# A nanobody against poly [ADP-ribose] polymerase, swap by swap

Our starting design was a nanobody, modelled with its CDR1, CDR2 and framework along a helix of the target, poly [ADP-ribose] polymerase, and its CDR3 reaching toward a neighboring loop and strands. Both the structures and the binding verdicts were computed, never measured.

The target: MKKREITISPTFQSTSPQNAFSGHSRQPPIIFGESTRTKDHYLPSTDCSSERQNCTWETGKTNKQDKERRDNIPEYWADMNQQLFCVIQLQPGQSEYESVKHRFSQTCLSYRIEKIERIQNEFLWQTYQIKKKHMDMKNGHTNNEKILFHGTDADSVPHVNQHGFNRSYAGKNAVAHGKGTYFAVDAKYSADDTYSRPDSNGRKHIYVVRVLTGVYTLGHKGLITPPSKNPYNPTDLFDSVTDNIQHPKLFVVFFDNQAYPEYLITFRC

The starting nanobody: QVQLQESGGGLVQAGGSLRLSCAASGSIDSDSIMGWYRQAPGKQREFVAISSSGSTTYAGSVKGRFTISRDNAKNTVYLQMNSLEPEDTAVYYCNVFNLYSDYWGQGTQVTVSA

Predicted starting complex, target first:
């Protein structure tokens, strides 16, 4: 069966950061456009007072804080230019490239990296960041995020880039620790051909993923959500499950917006 | 915001040693990667070494001669440079990459005379 490759052509602008500007850029390259300046007075922020509905937040202060977090786009992202998502190839020698390579190479020394790409999907990013803020507030600390790995086949890449690890994708995972999306602590786990299946050219694919593991517990077969933390408050669930609390190798998340596929590593033996 | 200040550069004869330091002001996450890059005259900036919690990576040209280390209590990263060669002459830059922002120092000059 042949899958279409639908994600690449419409999202690329000129995004080569190493060739655009200064040699030690602290910012993503500037995408050429008419004006990148935005006026600080764009009045949509003053509409915070119209949120008197009191659905899930306090009026006033929290609205401004929520808007500031939704604008927390990494400084090095290229201009999206109204695209739904962009895939940006990183260049060897840049701090971002070397940082991602460093994480992968900790357990994958014998593999050859062909490229590292950053996935820029603003909608997925913003919904992930909202979930993170909620989890930080719920848990009373900010240590809720882990950088983990997910091996996949080439046919799944367009779906993950566009939709992330939603419920439709969860059906492609194992079930030994629950019916969720599985992420590995070590890249070598995800580099196994079972998870990162080589394509016809011998290429393998691993995502480097931000995952909201939060407060976690031991998983088991049959879970469709995490267990409750407290039998006297059954709606207060753990955030994720793991295969081993003391020495985790895997984490499983069950809800949309708990993971963001930030980087894609293409590699081979 | 994080600000970085390098120190420890200077002039040294080939075969000699130097130790660079980089002090960071502000909060550094445990997930941040700290590292060293260098730029020789007329060349592009190149990777030298990076460190994360418990792990290090080196460029091939410096492996075995340079050692990166961190003192988390002082928010400081070090680069011990041994067996220096004239080809190591460059401005050395400290870097912190914290998943949202990419921070750089002003650089410190290292000059290795034959």
């Amino acid at each position: 069966m042949k899958k279409r490759e639908i994600t690449i052509s419409p999202t690329f602008q000129s995004t080569s950061p190493q060739n655009a500007f200064s040699g030690h850029s602290r910012q993503p390259p500037i995408i050429f456009g008419e004006s990148t300046r935005t006026k600080d007075h764009y009045l949509p922020s003053t509409d915070c007072s119209s949120e008197r509905q009191n659905c899930t937040w306090e009026t006033g202060k929290t609205n401004k804080q929520d808007k500031e977090r939704r604008d927390n786009i990494p400084e090095y992202w290229a201009d999206m230019n109204q695209q739904l998502f962009c895939v940006i190839q990183l260049q060897p020698g840049q701090s971002e490239y070397e940082s991602v390579k460093h994480r992968f190479s900790q357990t994958c020394l014998s593999y050859r990296i062909e490229k590292i790409e950053r996935i820029q999907n603003e909608f997925l990013w913003q919904t992930y960041q909202i979930k993170k803020k909620h989890m930080d507030m719920k848990n009373g600390h900010t240590n809720n995020e882990k950088i983990l790995f997910h091996g996949t086949d080439a046919d799944s890449v367009p779906h993950v880039n566009q939709h992330g690890f939603n419920r439709s994708y969860a059906g492609k995972n194992a079930v030994a620790h629950g019916k969720g999306t599985y992420f590995a602590v070590d890249a070598k786990y995800s580099a196994d051909d079972t998870y990162s299946r080589p394509d016809s050219n011998g290429r393998k694919h691993i995502y480097v993923v931000r995952v909201l593991t939060g407060v976690y517990t031991l998983g088991h077969k049959g879970l469709i959500t995490p267990p409750s933390k407290n039998p006297y408050n059954p709606t207060d669930l753990f955030d994720s499950v793991t295969d081993n609390i003391q020495h985790p190798k895997l984490f499983v998340v069950f809800f949309d917006n708990q993971a963001y596929p930030e980087y894609l590593i293409t590699f081979r033996c | 915001q994080v600000q970085l200040q390098e120190s420890g550069g200077g002039l040294v004869q080939a075969g000699g040693s130097l130790r660079l330091s980089c002090a960071a002001s502000g909060s550094i996450d445990s997930d941040s990667i700290m590292g060293w890059y260098r730029q020789a005259p007329g060349k592009q900036r190149e990777f030298v070494a990076i460190s994360s919690s418990g792990s290090t990576t080196y460029a091939g040209s410096v492996k075995g001669r340079f050692t990166i280390s961190r003192d988390n209590a002082k928010n400081t990263v070090y680069l011990q440079m041994n067996s220096l060669e004239p080809e190591d002459t460059a401005v050395y830059y400290c870097n912190v990459f914290n998943l949202y922002s990419d921070y750089w120092g002003q650089g410190t000059q290292v000059t290795v005379s034959a």

Numbering runs sequentially along each chain, without an antibody scheme. Each candidate was compared with the reference, the best design up to that point.

## Y100V

We begin in CDR3, where Y100 rested against the target's N72 and W125 and hydrogen-bonded to R210 and, backbone to backbone, E75. The swap was predicted to disfavor binding. The pose moved, and valine only grazed the target, probably lacking the ring's reach.

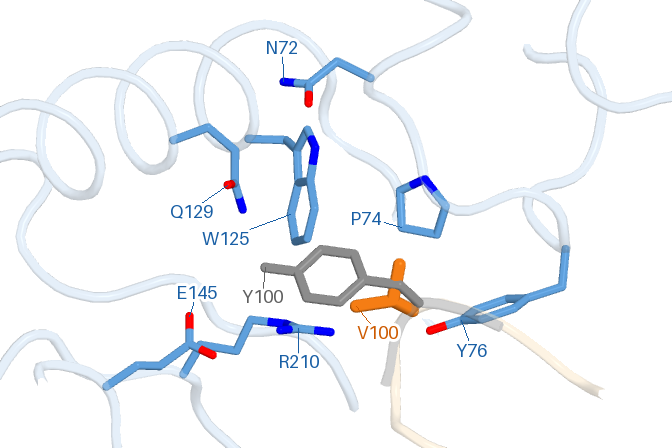
Y100V near the target's N72, W125 and R210, with the old side chain gray, the new one orange and target residues blue. The close-ups each come from a single predicted structure, whose polar contacts are dashed; a bond that most other predictions lack is treated as absent in the text.

## S101D

Next door, S101 just brushed the target's E75 and Y76. Under S101D, predicted binding was far worse. No reliable pose emerged; perhaps the new carboxylate repelled E75.

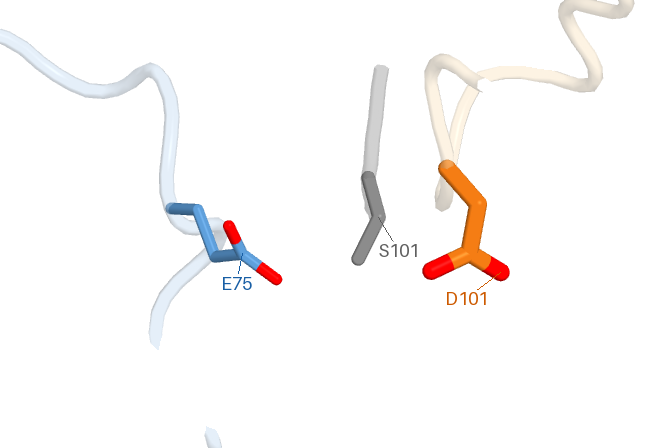
S101D beside the target's E75.

## D31E

In CDR1, D31 hydrogen-bonded through its backbone to the target's R103. With glutamate, the modelled hold was looser. Yet that bond survived, joined by a salt bridge to R103 and packing against the target's I147. The contacts don't explain the loss.

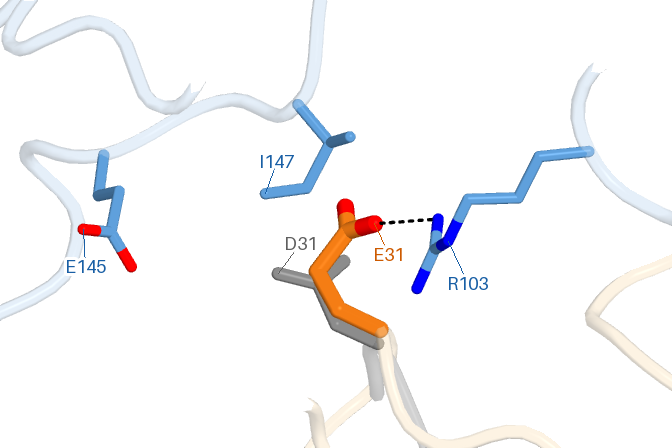
D31E with the target's R103, E145 and I147.

## N95T

The nanobody's N95, at the base of CDR3, hardly met the target's S95. In the threonine variant, the predicted interaction was greatly weakened. The pose became uncertain, possibly because a branched side chain disturbed the loop's footing.

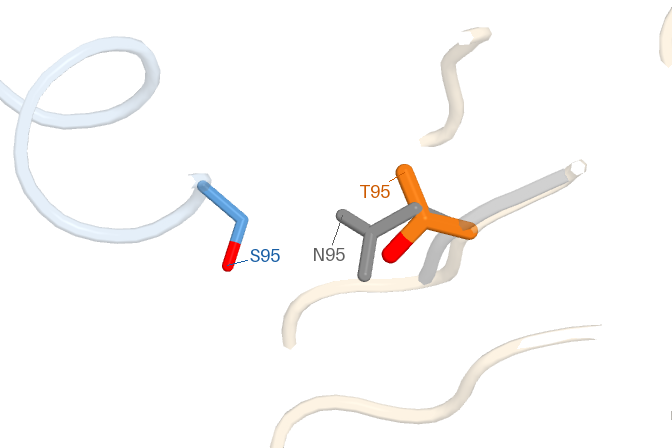
N95T, overlaid on the earlier pose, near the target's S95.

## T57Y

In CDR2, T57 hydrogen-bonded to the target's H102. Checked in silico, tyrosine looked like a major downgrade. There was no dependable pose, and the ring may have been too bulky so near the helix.

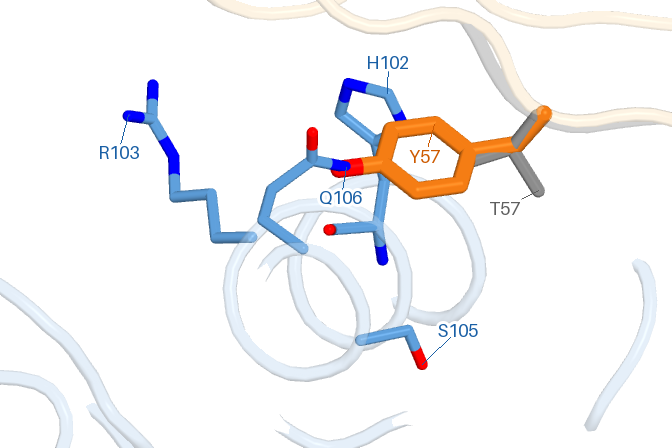
T57Y, overlaid on the earlier pose, by the target's H102 and Q106.

## D102Q

The nanobody's D102, in CDR3, hydrogen-bonded to the target's S95. Glutamine was predicted to disfavor binding. The bond remained, and the nanobody's Y100 gained contact with the target's Q129, so aspartate's charge or shorter length may have mattered.

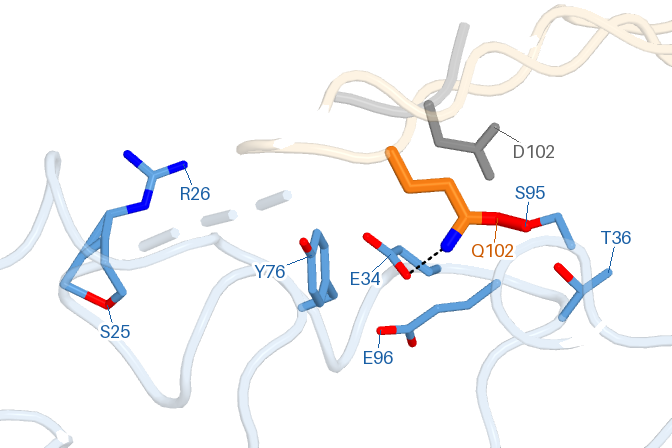
D102Q near the target's Y76, S95 and E96.

## N98D

CDR3's N98 had no consistent contact with the target. Under N98D, computed binding was much worse, with no trustworthy pose. Contacts offer no explanation, though asparagine may have helped shape the loop.

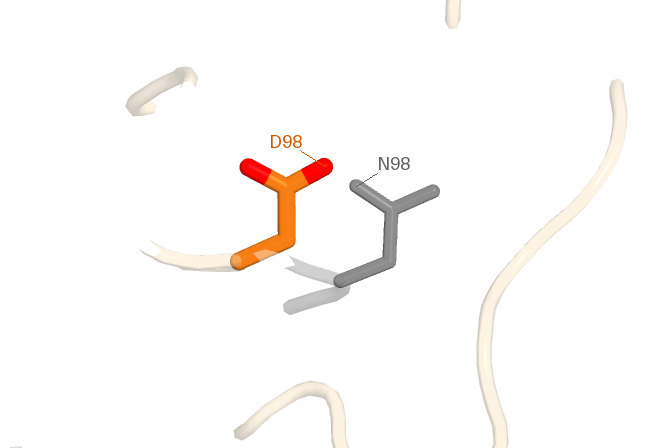
N98D, with no target residue close enough to draw.

## I33N

Back in CDR1, I33 lay against the target's S99. With asparagine, the expected hold was far looser. The model found no convincing pose, suggesting that this spot needed nonpolar packing.

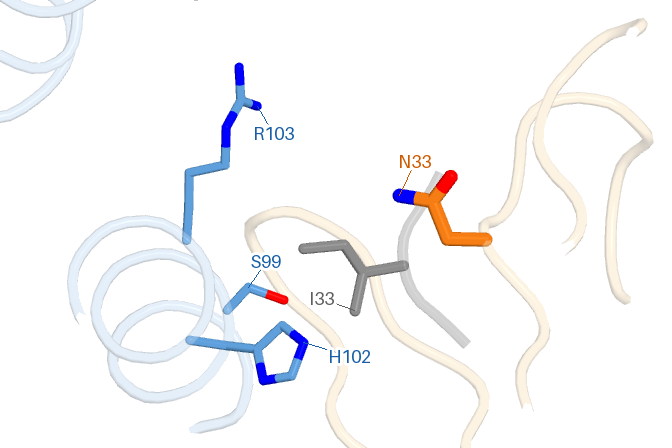
I33N facing the target's S99, H102 and R103.

## S52A

CDR2's S52 hydrogen-bonded to the target's H102. In the alanine variant, the modelled interaction was sharply weakened. No pose could be trusted, plausibly because alanine offered the histidine no polar partner.

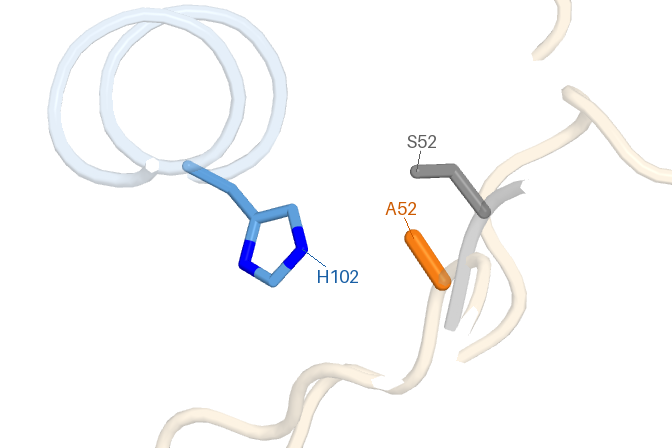
S52A beside the target's H102.

## S52N

The same serine, bonded to the target's H102, next became asparagine. In silico, this looked like a severe downgrade. Again the pose was unresolved, so polarity alone was apparently insufficient.

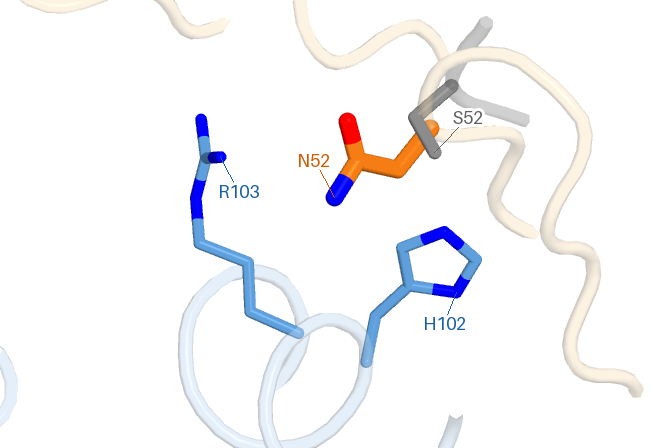
S52N, overlaid on the earlier pose, near the target's H102 and R103.

## S55Y

Further along CDR2, S55 touched and hydrogen-bonded to the target's Q106. Tyrosine had a roughly neutral influence on predicted binding, and serine stayed. The ring lay against Q106 without the bond, perhaps compensating through packing.

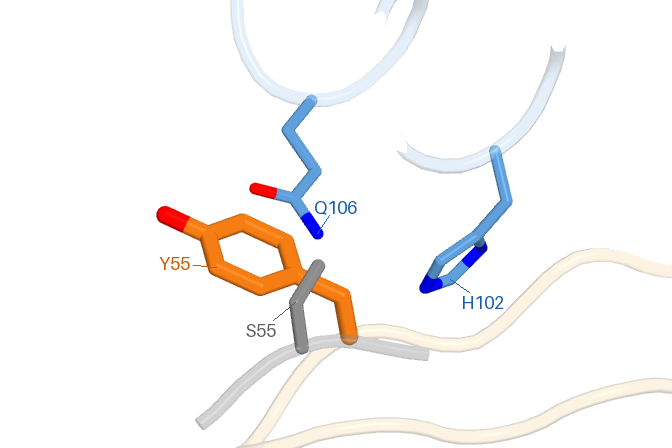
S55Y with the target's H102 and Q106.

## S52D

We return to the nanobody's S52 and its bond to the target's H102. Under S52D, predicted binding was better, and this candidate became the reference. The pose shifted: aspartate packed against H102, while the nanobody's S55 picked up a hydrogen bond to it. Since similarly sized asparagine had fared badly, negative charge near the target's H102 and R103 likely helped.

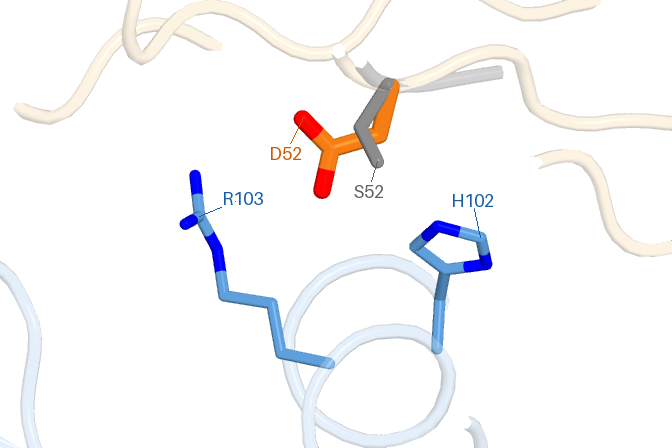
S52D by the target's H102 and R103.

## Y100F

In this reference, the nanobody's Y100 touched the target's W125, hydrogen-bonded to Q129 and kept its backbone bond with E75. With phenylalanine, the computed hold was looser. In an altered pose, the ring met P74 and W125 and the backbone bond persisted, but the Q129 bond vanished. Taken with valine, this suggested that both ring and hydroxyl contributed.

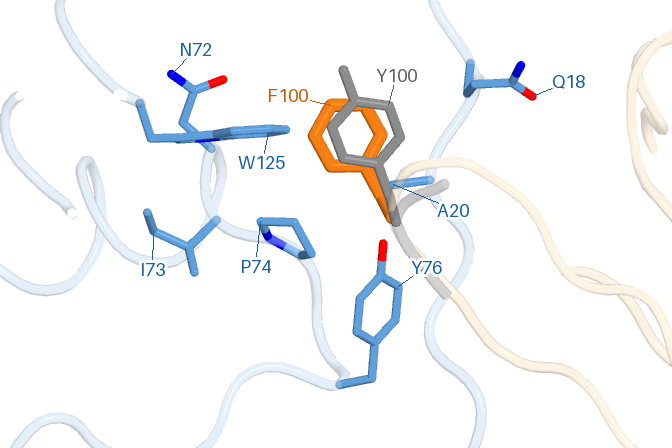
Y100F, with the old binder overlaid on the new pose, near the target's P74 and W125.

## T56S

CDR2's T56 only skimmed the target's H102 and Q106. In the serine variant, the predicted interaction was essentially preserved, and the reference stood. Serine still skimmed H102 as the pose adjusted; the nanobody's D52 bonded to H102, and its S55 switched from H102 to Q106. Threonine's methyl group seemed dispensable.

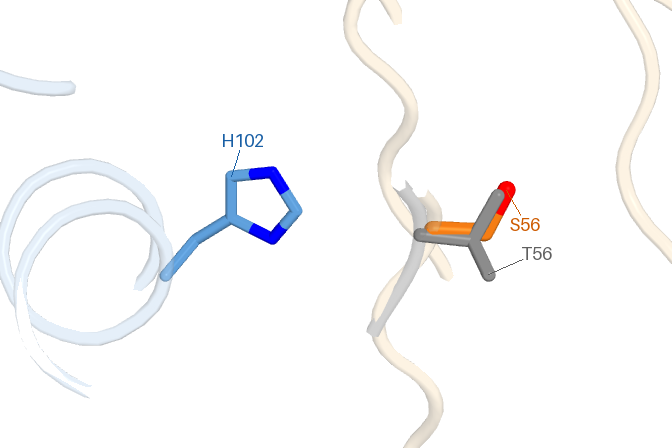
T56S, with the old binder overlaid on the new pose, near the target's H102.

## I33L

CDR1's I33 now lay against the target's S99 and R103. Checked in silico, leucine looked like an upgrade, and it joined S52D in the reference. The pose moved, and leucine packed against S99 and H102. The nanobody's D52 traded packing for a hydrogen bond to H102, and its S55 bonded to Q106. Similar bonds had appeared with T56S without benefit, so leucine's nonpolar shape was the likelier cause.

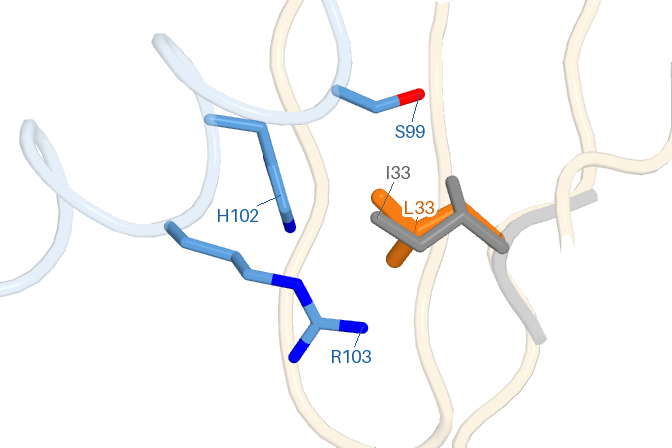
I33L against the target's S99, H102 and R103.

## L99W

CDR3's L99 touched the target's I147 and R210, with backbone hydrogen bonds to Y76 and R210. Tryptophan was predicted to favor binding, and it was kept. The backbone bonds held, while the indole spread across the target's V100, R103, I147 and Y263, probably filling space that leucine could not. As the pose shifted, the nanobody's Y100 gained packing and a hydrogen bond with the target's E145, while its I50 left the target's E98.

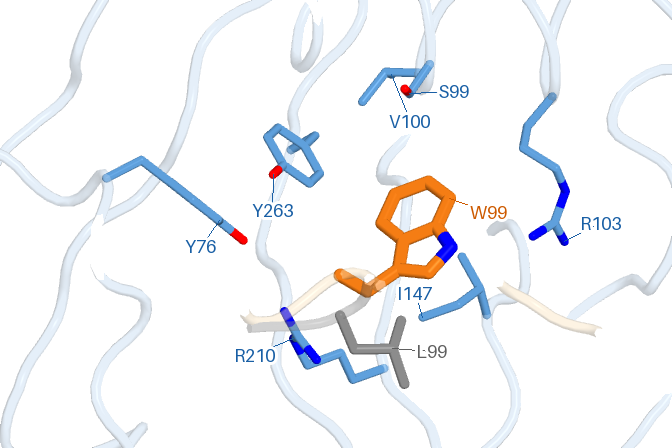
L99W among the target's V100, R103, I147, R210 and Y263.

## What this target wants

The best design carried I33L+S52D+L99W and was predicted to bind far better than the start.

Its sequence: QVQLQESGGGLVQAGGSLRLSCAASGSIDSDSLMGWYRQAPGKQREFVAISDSGSTTYAGSVKGRFTISRDNAKNTVYLQMNSLEPEDTAVYYCNVFNWYSDYWGQGTQVTVSA

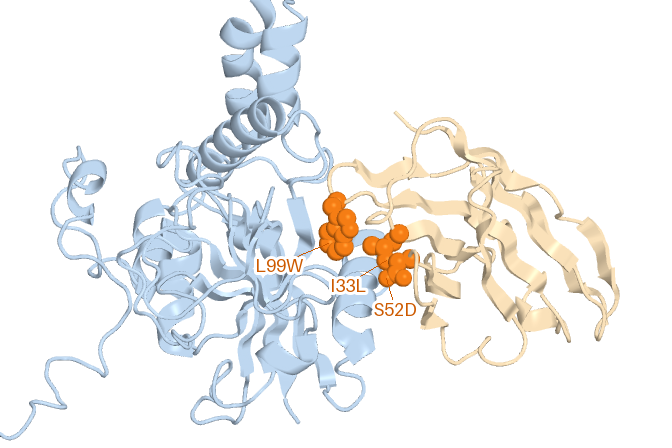
The final complex, with the target pale blue, the nanobody pale orange and the changed side chains as orange spheres.

Along the target's helix, the predictions favored nonpolar leucine at nanobody position 33, against S99 and H102, with aspartate at 52 and a small hydroxyl side chain at 57 bonding to H102. Positions 55 and 56 tolerated the swaps tried. The nanobody's Y37, F47, I50, F97 and W104 supplied further packing, though none was varied.

In CDR3, the predictions favored tryptophan at 99 for the largely hydrophobic patch around the target's I147 and Y263. They preferred tyrosine at 100, its ring against W125 and its hydroxyl available to Q129 and E145, and aspartate at 102, bonding to the target's S95.

They argued against asparagine at nanobody position 33, alanine or asparagine at 52, a bulky ring at 57, and lengthening D31 to glutamate. And they advised caution with CDR3's N95, N98 and S101: these residues made little or no contact, yet the swap tried at each brought a large loss in predicted binding.